User: What chemical problem does a binder face on YncA, the L-amino acid N-acyltransferase from Pseudomonadota?

Expert: The site is a strand with free backbone hydrogen-bonding groups, flanked by helices and a loop. Much of it is nonpolar, with a few charges mixed in, so a binder has to satisfy the backbone and cover greasy surface without stranding polar groups away from water. Every structure here is computed, and each effect reflects how a model rates the interface, with nothing measured.

User: Here is the target: MAGILNAIIAIGGTTAHREPFDAARIQREFIAPARGICCFVALDAGAVRGFQALEWSDPDWPGADRLPADWAFISTYVAPGRHRRGIGRDLFDRTRAAARAAGVRFIDACIRLENAGGLAFYDRMGFKEYRRGAQTVSRRLRL

And the starting 70-residue minibinder: MIKYLGILNLNVSPEEARRRLRLMGVEVPEVPEGEVPQVHVVMVEDGEDVEPYLFTDREEFERKLAELMQ

In silico complex, binder last:
């Protein structure tokens, strides 16, 4: 458990988060958050190769980037290495099935402009740009 | 070989949970009866085999997740 959770923490540390996550925070924020829909994890011989989490938007979110209540936002991480593209697609096939079953209307992905891998991934998954900020682009997939 | 672990957070009635699991092709023969305010499903995919585990108790869910991620 600790080794896999530490791997998830290491993956999270390469995102926009500035502070280390403990295991409880990873579980609360990615695996089983209060508004969670699903989380899929790819494992290779016990090592985490990637994960993808989906969570309902918070319609009462005070920020300017509030999303409609029937949208969900997605977080994807796949470690570098062999099979990276296959892992991402396999994770998303599963996430999309869960999203459809839950009645999600759009999946939102917010991607930093410097993240070439993320931009390419969501393009391949059929997401379309609908909003652009100074450092990020938002793409969405209609379900 | 890549193995997949899936967590579904079904915070819905047992009837709705069964409907969603059926739509996803996940066969869970016994969804708990009575009041089920939160349902967590853990799926372990090993090749073509899918082994689902269904929980209404957060502590049991967390214990199983720790076991599977060893």
């Amino acid at each position: 458990m600790a080794g896999i959770l530490n791997a998830i923490i290491a993956i999270g540390g390469t995102t926009a988060h500035r502070e280390p996550f403990d295991a409880a925070r990873i579980q609360r924020e990615f695996i089983a958050p209060a508004r969670g829909i699903c989380c899929f994890v790819a494992l290779d011989a016990g090592a985490v190769r990637g994960f993808q989490a989906l969570e309902w938007s918070d319609p009462d979110w005070p920020g300017a980037d509030r999303l409609p209540a029937d949208w969900a936002f997605i977080s994807t991480y796949v470690a570098p290495g062999r099979h990276r593209r296959g892992i991402g697609r396999d994770l998303f096939d599963r996430t999309r099935a869960a999203a459809r079953a839950a009645g999600v209307r759009f999946i939102d992905a917010c991607i930093r402009l410097e993240n070439a891998g993320g931009l390419a991934f969501y393009d391949r998954m059929g997401f379309k740009e609908y909003r652009r900020g100074a450092q990020t682009v938002s793409r969405r997939l209609r379900l | 070989m890549i193995k997949y672990l899936g967590i579904l957070n079904l915070n819905v009635s047992p009837e709705e949970a069964r409907r969603r699991l059926r739509l996803m092709g996940v066969e869970v023969p016994e969804v708990p009866e009575g009041e089920v305010p939160q349902v967590h499903v853990v799926m372990v995919e090993d090749g073509e085999d899918v082994e689902p585990y269904l929980f209404t108790d957060r502590e049991e869910f967390e214990r199983k997740l720790a076991e599977l991620m060893q």

How do they meet?

Expert: The binder's first strand pairs with the target strand from I37 to L43. Its first helix lies against target A97, A98, A101 and A102, and its second against target Q27, I31 and A32. Each step makes one replacement in the baseline, the best binder so far.

User: The first step is L to M at position 8, in the pairing strand, where leucine grazes target I37, C38, F40 and A98. How should it rank against the baseline?

Expert: Above it in predicted binding, so M8 is carried forward. Methionine packs against target C38, perhaps helped by its flexibility, although binder N9 loses a backbone hydrogen bond and binder L65 loosens its contact.

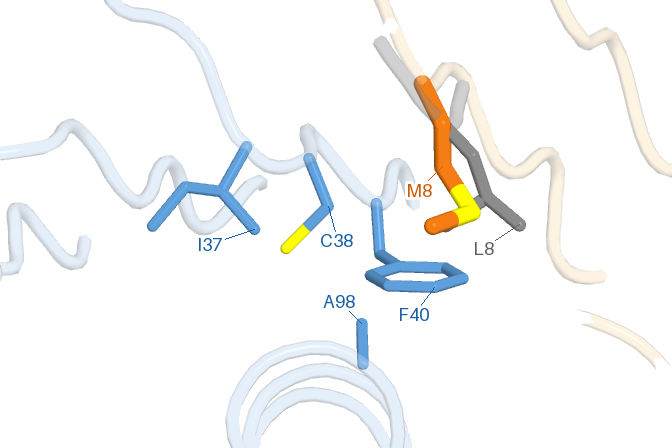
L to M at position 8 beside target I37, C38, F40 and A98, with the old side chain gray, the new one orange and target residues blue. Each close-up shows one of several predicted models, with close polar atoms joined by dashes; the text follows the consensus of the predictions, so the two can differ.

User: Would F to L at position 61 mature affinity? This second-helix phenylalanine only brushes target Q27 and A32.

Expert: No, predicted affinity stays flat, and F61 remains. Leucine makes no consistent target contact, which suggests the ring contributes little there.

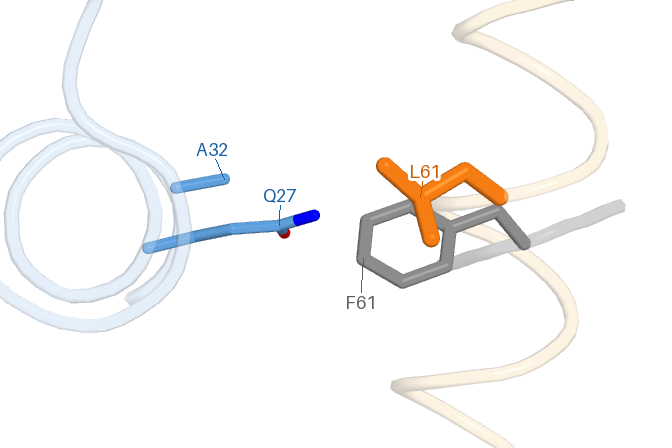
F to L at position 61, with target Q27 and A32.

User: Binder K3, in the pairing strand, shares a backbone hydrogen bond with target L43. Is K to M at position 3 positive, negative or null?

Expert: Null, by the prediction, so lysine stays. Methionine keeps the bond and adds packing on target L43, but the backbone is probably what counts here.

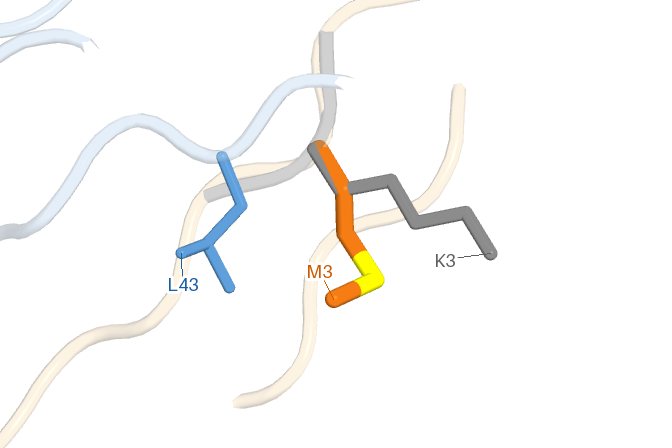
K to M at position 3, with target L43.

User: Next door, binder Y4 rests against target A42, D90, L91 and R94 and hydrogen-bonds to D90. What's the verdict on Y to E at position 4?

Expert: Unfavorable, with much weaker predicted binding. Glutamate forms a salt bridge with target R94, but it sits near the like charge of D90 and gives up the packing on A42 and L91. One ion pair apparently cannot pay for repulsion and a missing ring. The baseline keeps tyrosine.

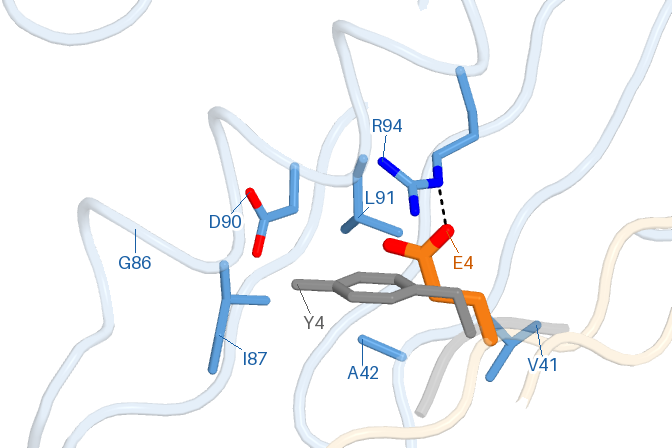
Y to E at position 4, with target A42, D90, L91 and R94.

User: Binder L65, on the second helix, lightly touches target Q27 and I31. True or false: L to K at position 65 weakens binding.

Expert: True, it is predicted to become far weaker, and is dropped. The model finds no reliable placement for this variant, so there are no contacts to interpret. A charge beside the nonpolar target I31 may be costly.

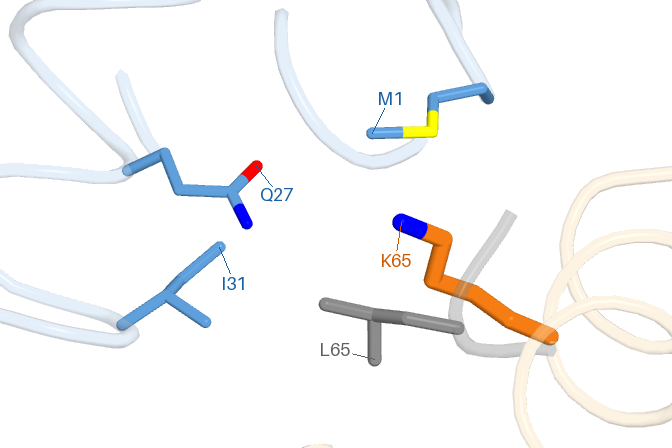
L to K at position 65, laid onto the earlier design's pose, with target M1, Q27 and I31.

User: Starting from that same leucine, does L to S at position 65 give a stronger or weaker binder?

Expert: Weaker, in the model, so leucine stays. Serine still skims target Q27 and I31, and the contacts don't explain the drop. It may be too small to cover that surface, and it also favors helices less.

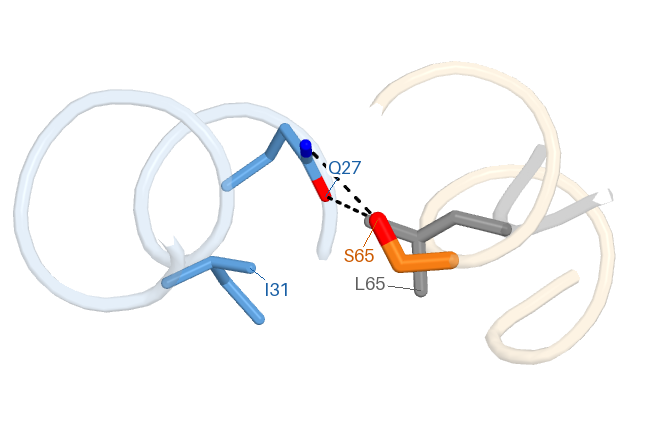
L to S at position 65, with target Q27 and I31.

User: And where does L to D at position 65 rank?

Expert: Far below the baseline in predicted binding, and it is discarded. Again the docking is too uncertain to read. With both charge signs faring badly, the likely trouble is charge itself, compounded by aspartate's poor fit in helices.

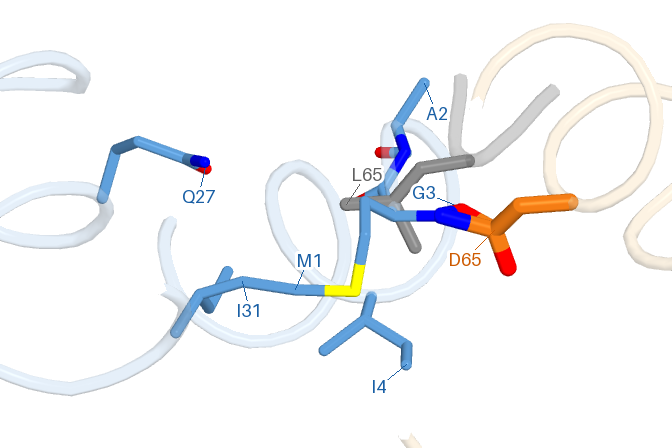
L to D at position 65, with target I4, Q27 and I31.

User: Earlier in that helix, binder R58 makes glancing contact with target Q27 and A32. Would R to M at position 58 count as affinity maturation?

Expert: No, it erodes predicted affinity, so arginine is kept. Methionine only just reaches target Q27, and binder M24 loses its packing on target A101. Why such a peripheral replacement matters is unclear.

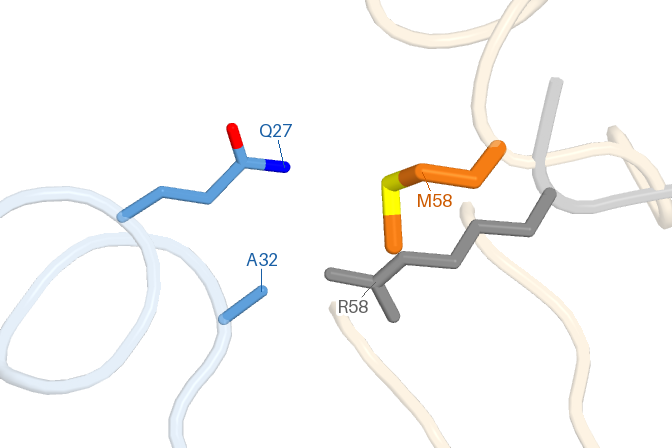
R to M at position 58, with target Q27 and A32.

User: Binder N11, in the loop after the pairing strand, scarcely meets target A34. How do you rate N to F at position 11?

Expert: Strongly negative in the prediction, so asparagine remains. The ring does pack on target A34, so the contacts don't account for the loss. Asparagine suits tight turns, and a bulky aromatic might distort this one.

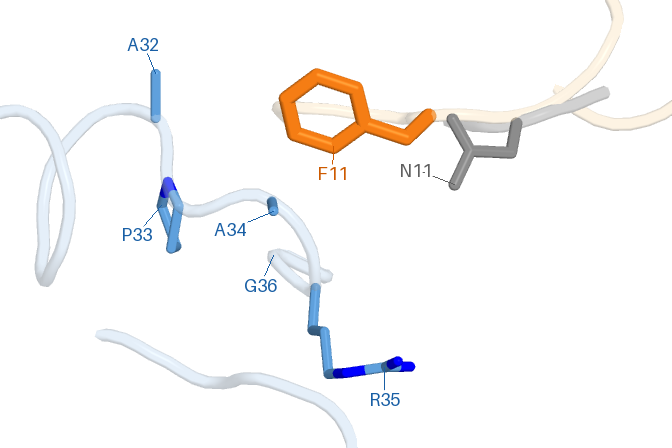
N to F at position 11, with the target loop from A32 to G36.

User: What's the verdict on Q to N at position 70, where the binder's terminal glutamine grazes target M1?

Expert: Indifferent, with no real change expected, and Q70 stays. Asparagine makes backbone hydrogen bonds with target M1 and A2, but bonds between chain ends, which tend to be mobile, are probably worth little.

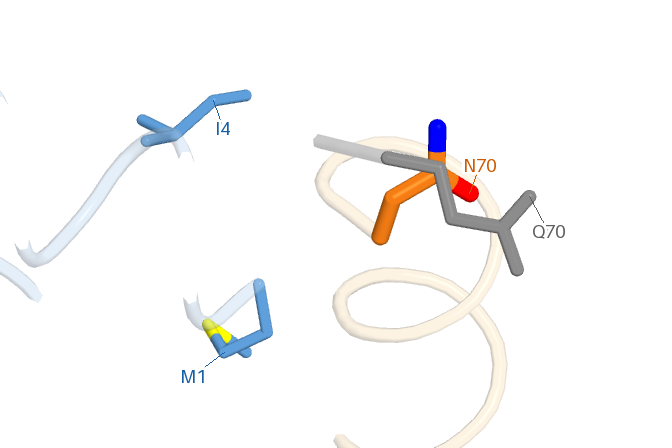
Q to N at position 70, with target M1 and I4.

User: Back to binder Y4, with its packing on target A42, D90, L91 and R94 and its hydrogen bond to D90. True or false: Y to F at position 4 weakens binding.

Expert: False, it is predicted to bind more strongly, and F4 joins the baseline. Phenylalanine keeps the same packing partners without the hydrogen bond. Binder N9 gains bonds to the backbone of target G36 and I37, and binder L10 settles on target A102, while binder M8 leaves target C38. Taken with the glutamate result, this suggests the pocket values a nonpolar ring above polar bonding.

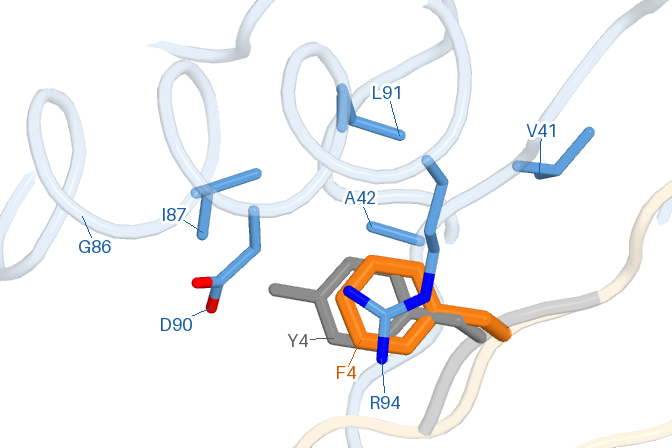
Y to F at position 4, with target A42, D90, L91 and R94.

User: Binder N9, near the end of the pairing strand, now has those bonds to target G36 and I37. Is N to R at position 9 stronger or weaker?

Expert: Stronger, as modelled, so R9 is carried forward. Arginine keeps the backbone pairing with target I37 and trades the G36 bond for bonds to the backbone of target P33 and A34. Its length and multiple donors plausibly suit the loop's exposed carbonyls. Binder L10 also gains packing on target A101.

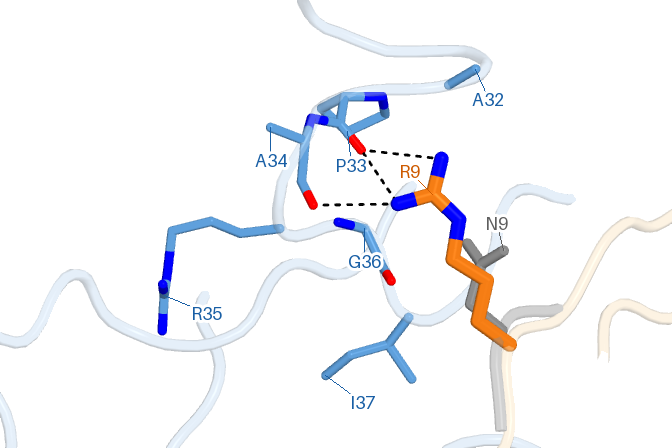
N to R at position 9, with target P33, A34, G36 and I37.

User: In this baseline, binder M8 lies against target A98. How does M to L at position 8, restoring the original residue, rank?

Expert: Level with the baseline in predicted binding, so methionine stays. Leucine packs on target I37 and A98. Methionine's earlier edge seems to depend on its surroundings, and with binder F4 and R9 present, either residue serves.

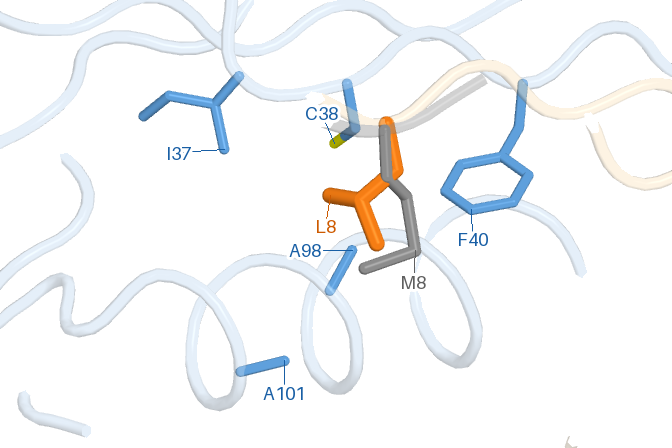
M to L at position 8, with target I37, C38, F40 and A98.

User: On the binder's second strand, M43 leans on target F40. Would M to R at position 43 mature affinity?

Expert: No, predicted affinity falls, and methionine is retained. Arginine still packs on target F40, so lost contact isn't the explanation. Holding a charge in this nonpolar patch may cost more than the ring can repay.

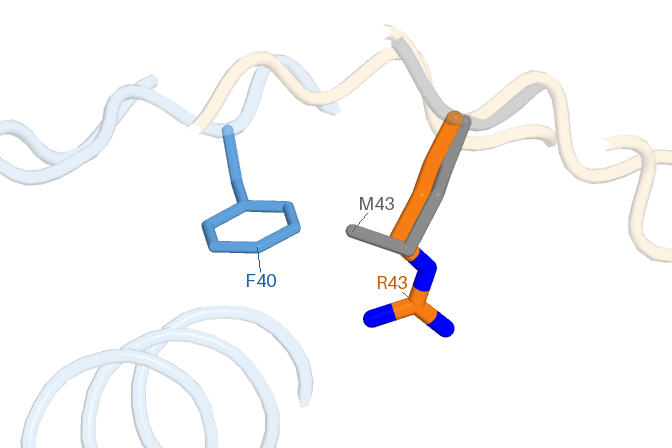
M to R at position 43, with target F40.

User: Binder L65 now packs against target I31. Is L to Q at position 65 positive, negative or null?

Expert: Most likely null in the model, and leucine remains. Glutamine swaps that packing for a hydrogen bond to target Q27. Though the baseline differs from the earlier steps here, the pattern suggests this position accepts an uncharged, helix-friendly side chain of about leucine's size.

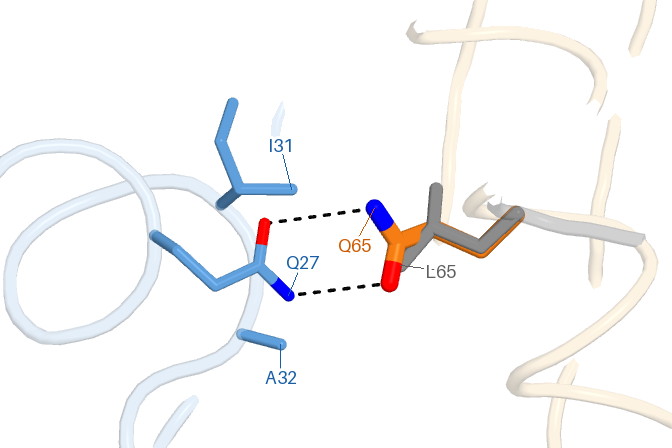
L to Q at position 65, with target Q27, I31 and A32.

User: Binder R20, on the first helix, packs on target A101 and hydrogen-bonds to its backbone. What's the verdict on R to M at position 20?

Expert: Unfavorable, with weaker binding expected, so R20 stays. Methionine keeps the packing but cannot make that bond, and binder L10 loses its hold on target A101 and A102. Arginine probably anchors this corner by capping the end of the target helix.

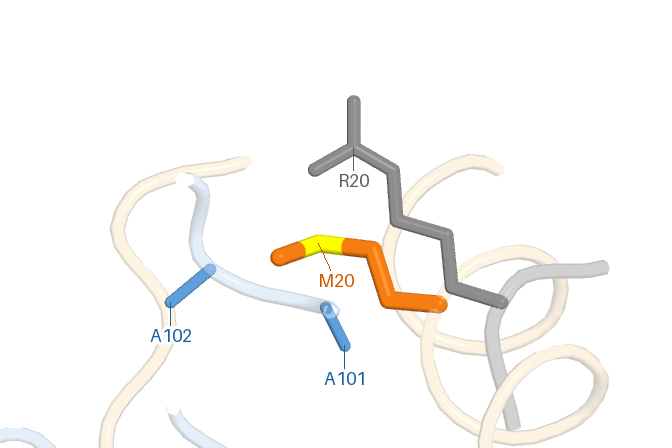
R to M at position 20, with target A101 and A102.

User: Binder L10 ends the pairing strand, resting on those two alanines. True or false: L to I at position 10 weakens binding.

Expert: True, predicted binding is weaker, and leucine is kept. Isoleucine only grazes target A101. It is equally greasy, but branching nearer the backbone likely keeps it from lying against the helix.

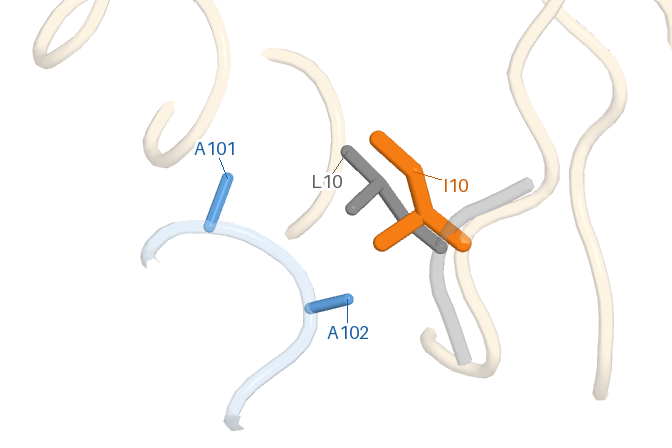
L to I at position 10, with target A101 and A102.

User: Binder K3 still has its backbone bond to target L43. Is K to Q at position 3 stronger or weaker?

Expert: Neither, it is predicted to be about on par, so lysine stays. Glutamine keeps the same bond, as methionine does, which again points to the backbone doing the work.

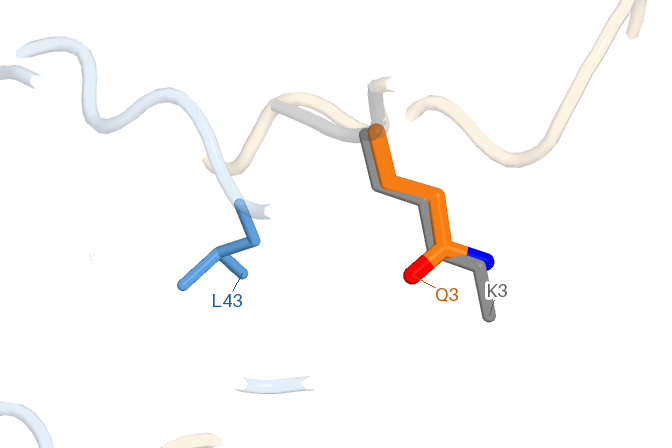
K to Q at position 3, with target L43.

User: Which design comes out best overall?

Expert: The one with L to M at position 8, Y to F at position 4 and N to R at position 9. It has a confidently modelled interface and far better predicted binding than the start.

Its sequence is: MIKFLGIMRLNVSPEEARRRLRLMGVEVPEVPEGEVPQVHVVMVEDGEDVEPYLFTDREEFERKLAELMQ

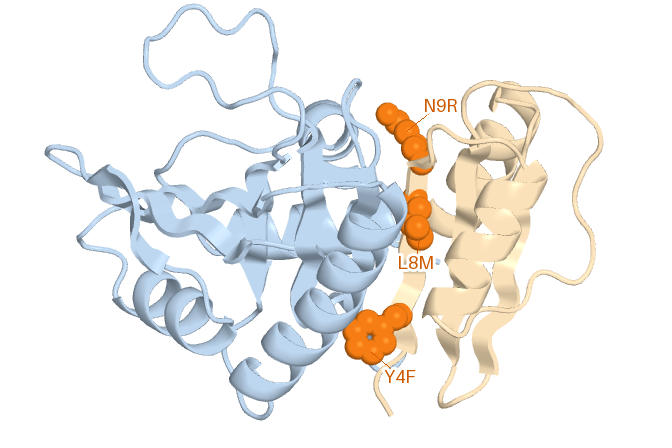
The final complex, with the target pale blue, the binder pale orange and side chains that differ from the start as orange spheres.

User: So what does this target want from a binder?

Expert: The predictions favor a strand whose positions 3, 5, 7 and 9 pair with the backbone of target L43, V41, C39 and I37, with latitude in the side chain at 3. Along it, they favor phenylalanine at 4 against target A42 and L91, methionine or leucine at 8, and leucine at 10 on target A101 and A102. Arginines at binder 9 and 20 reach the target backbone at a loop and a helix end. Methionine suits binder 43, against target F40, and leucine or glutamine suits 65. Binder M24, E45 and M69 also contact the target but are untested.

The predictions argue against glutamate at 4, arginine at 43, a charge or serine at 65, isoleucine at 10, phenylalanine at 11, and methionine in place of arginine at 20 or 58.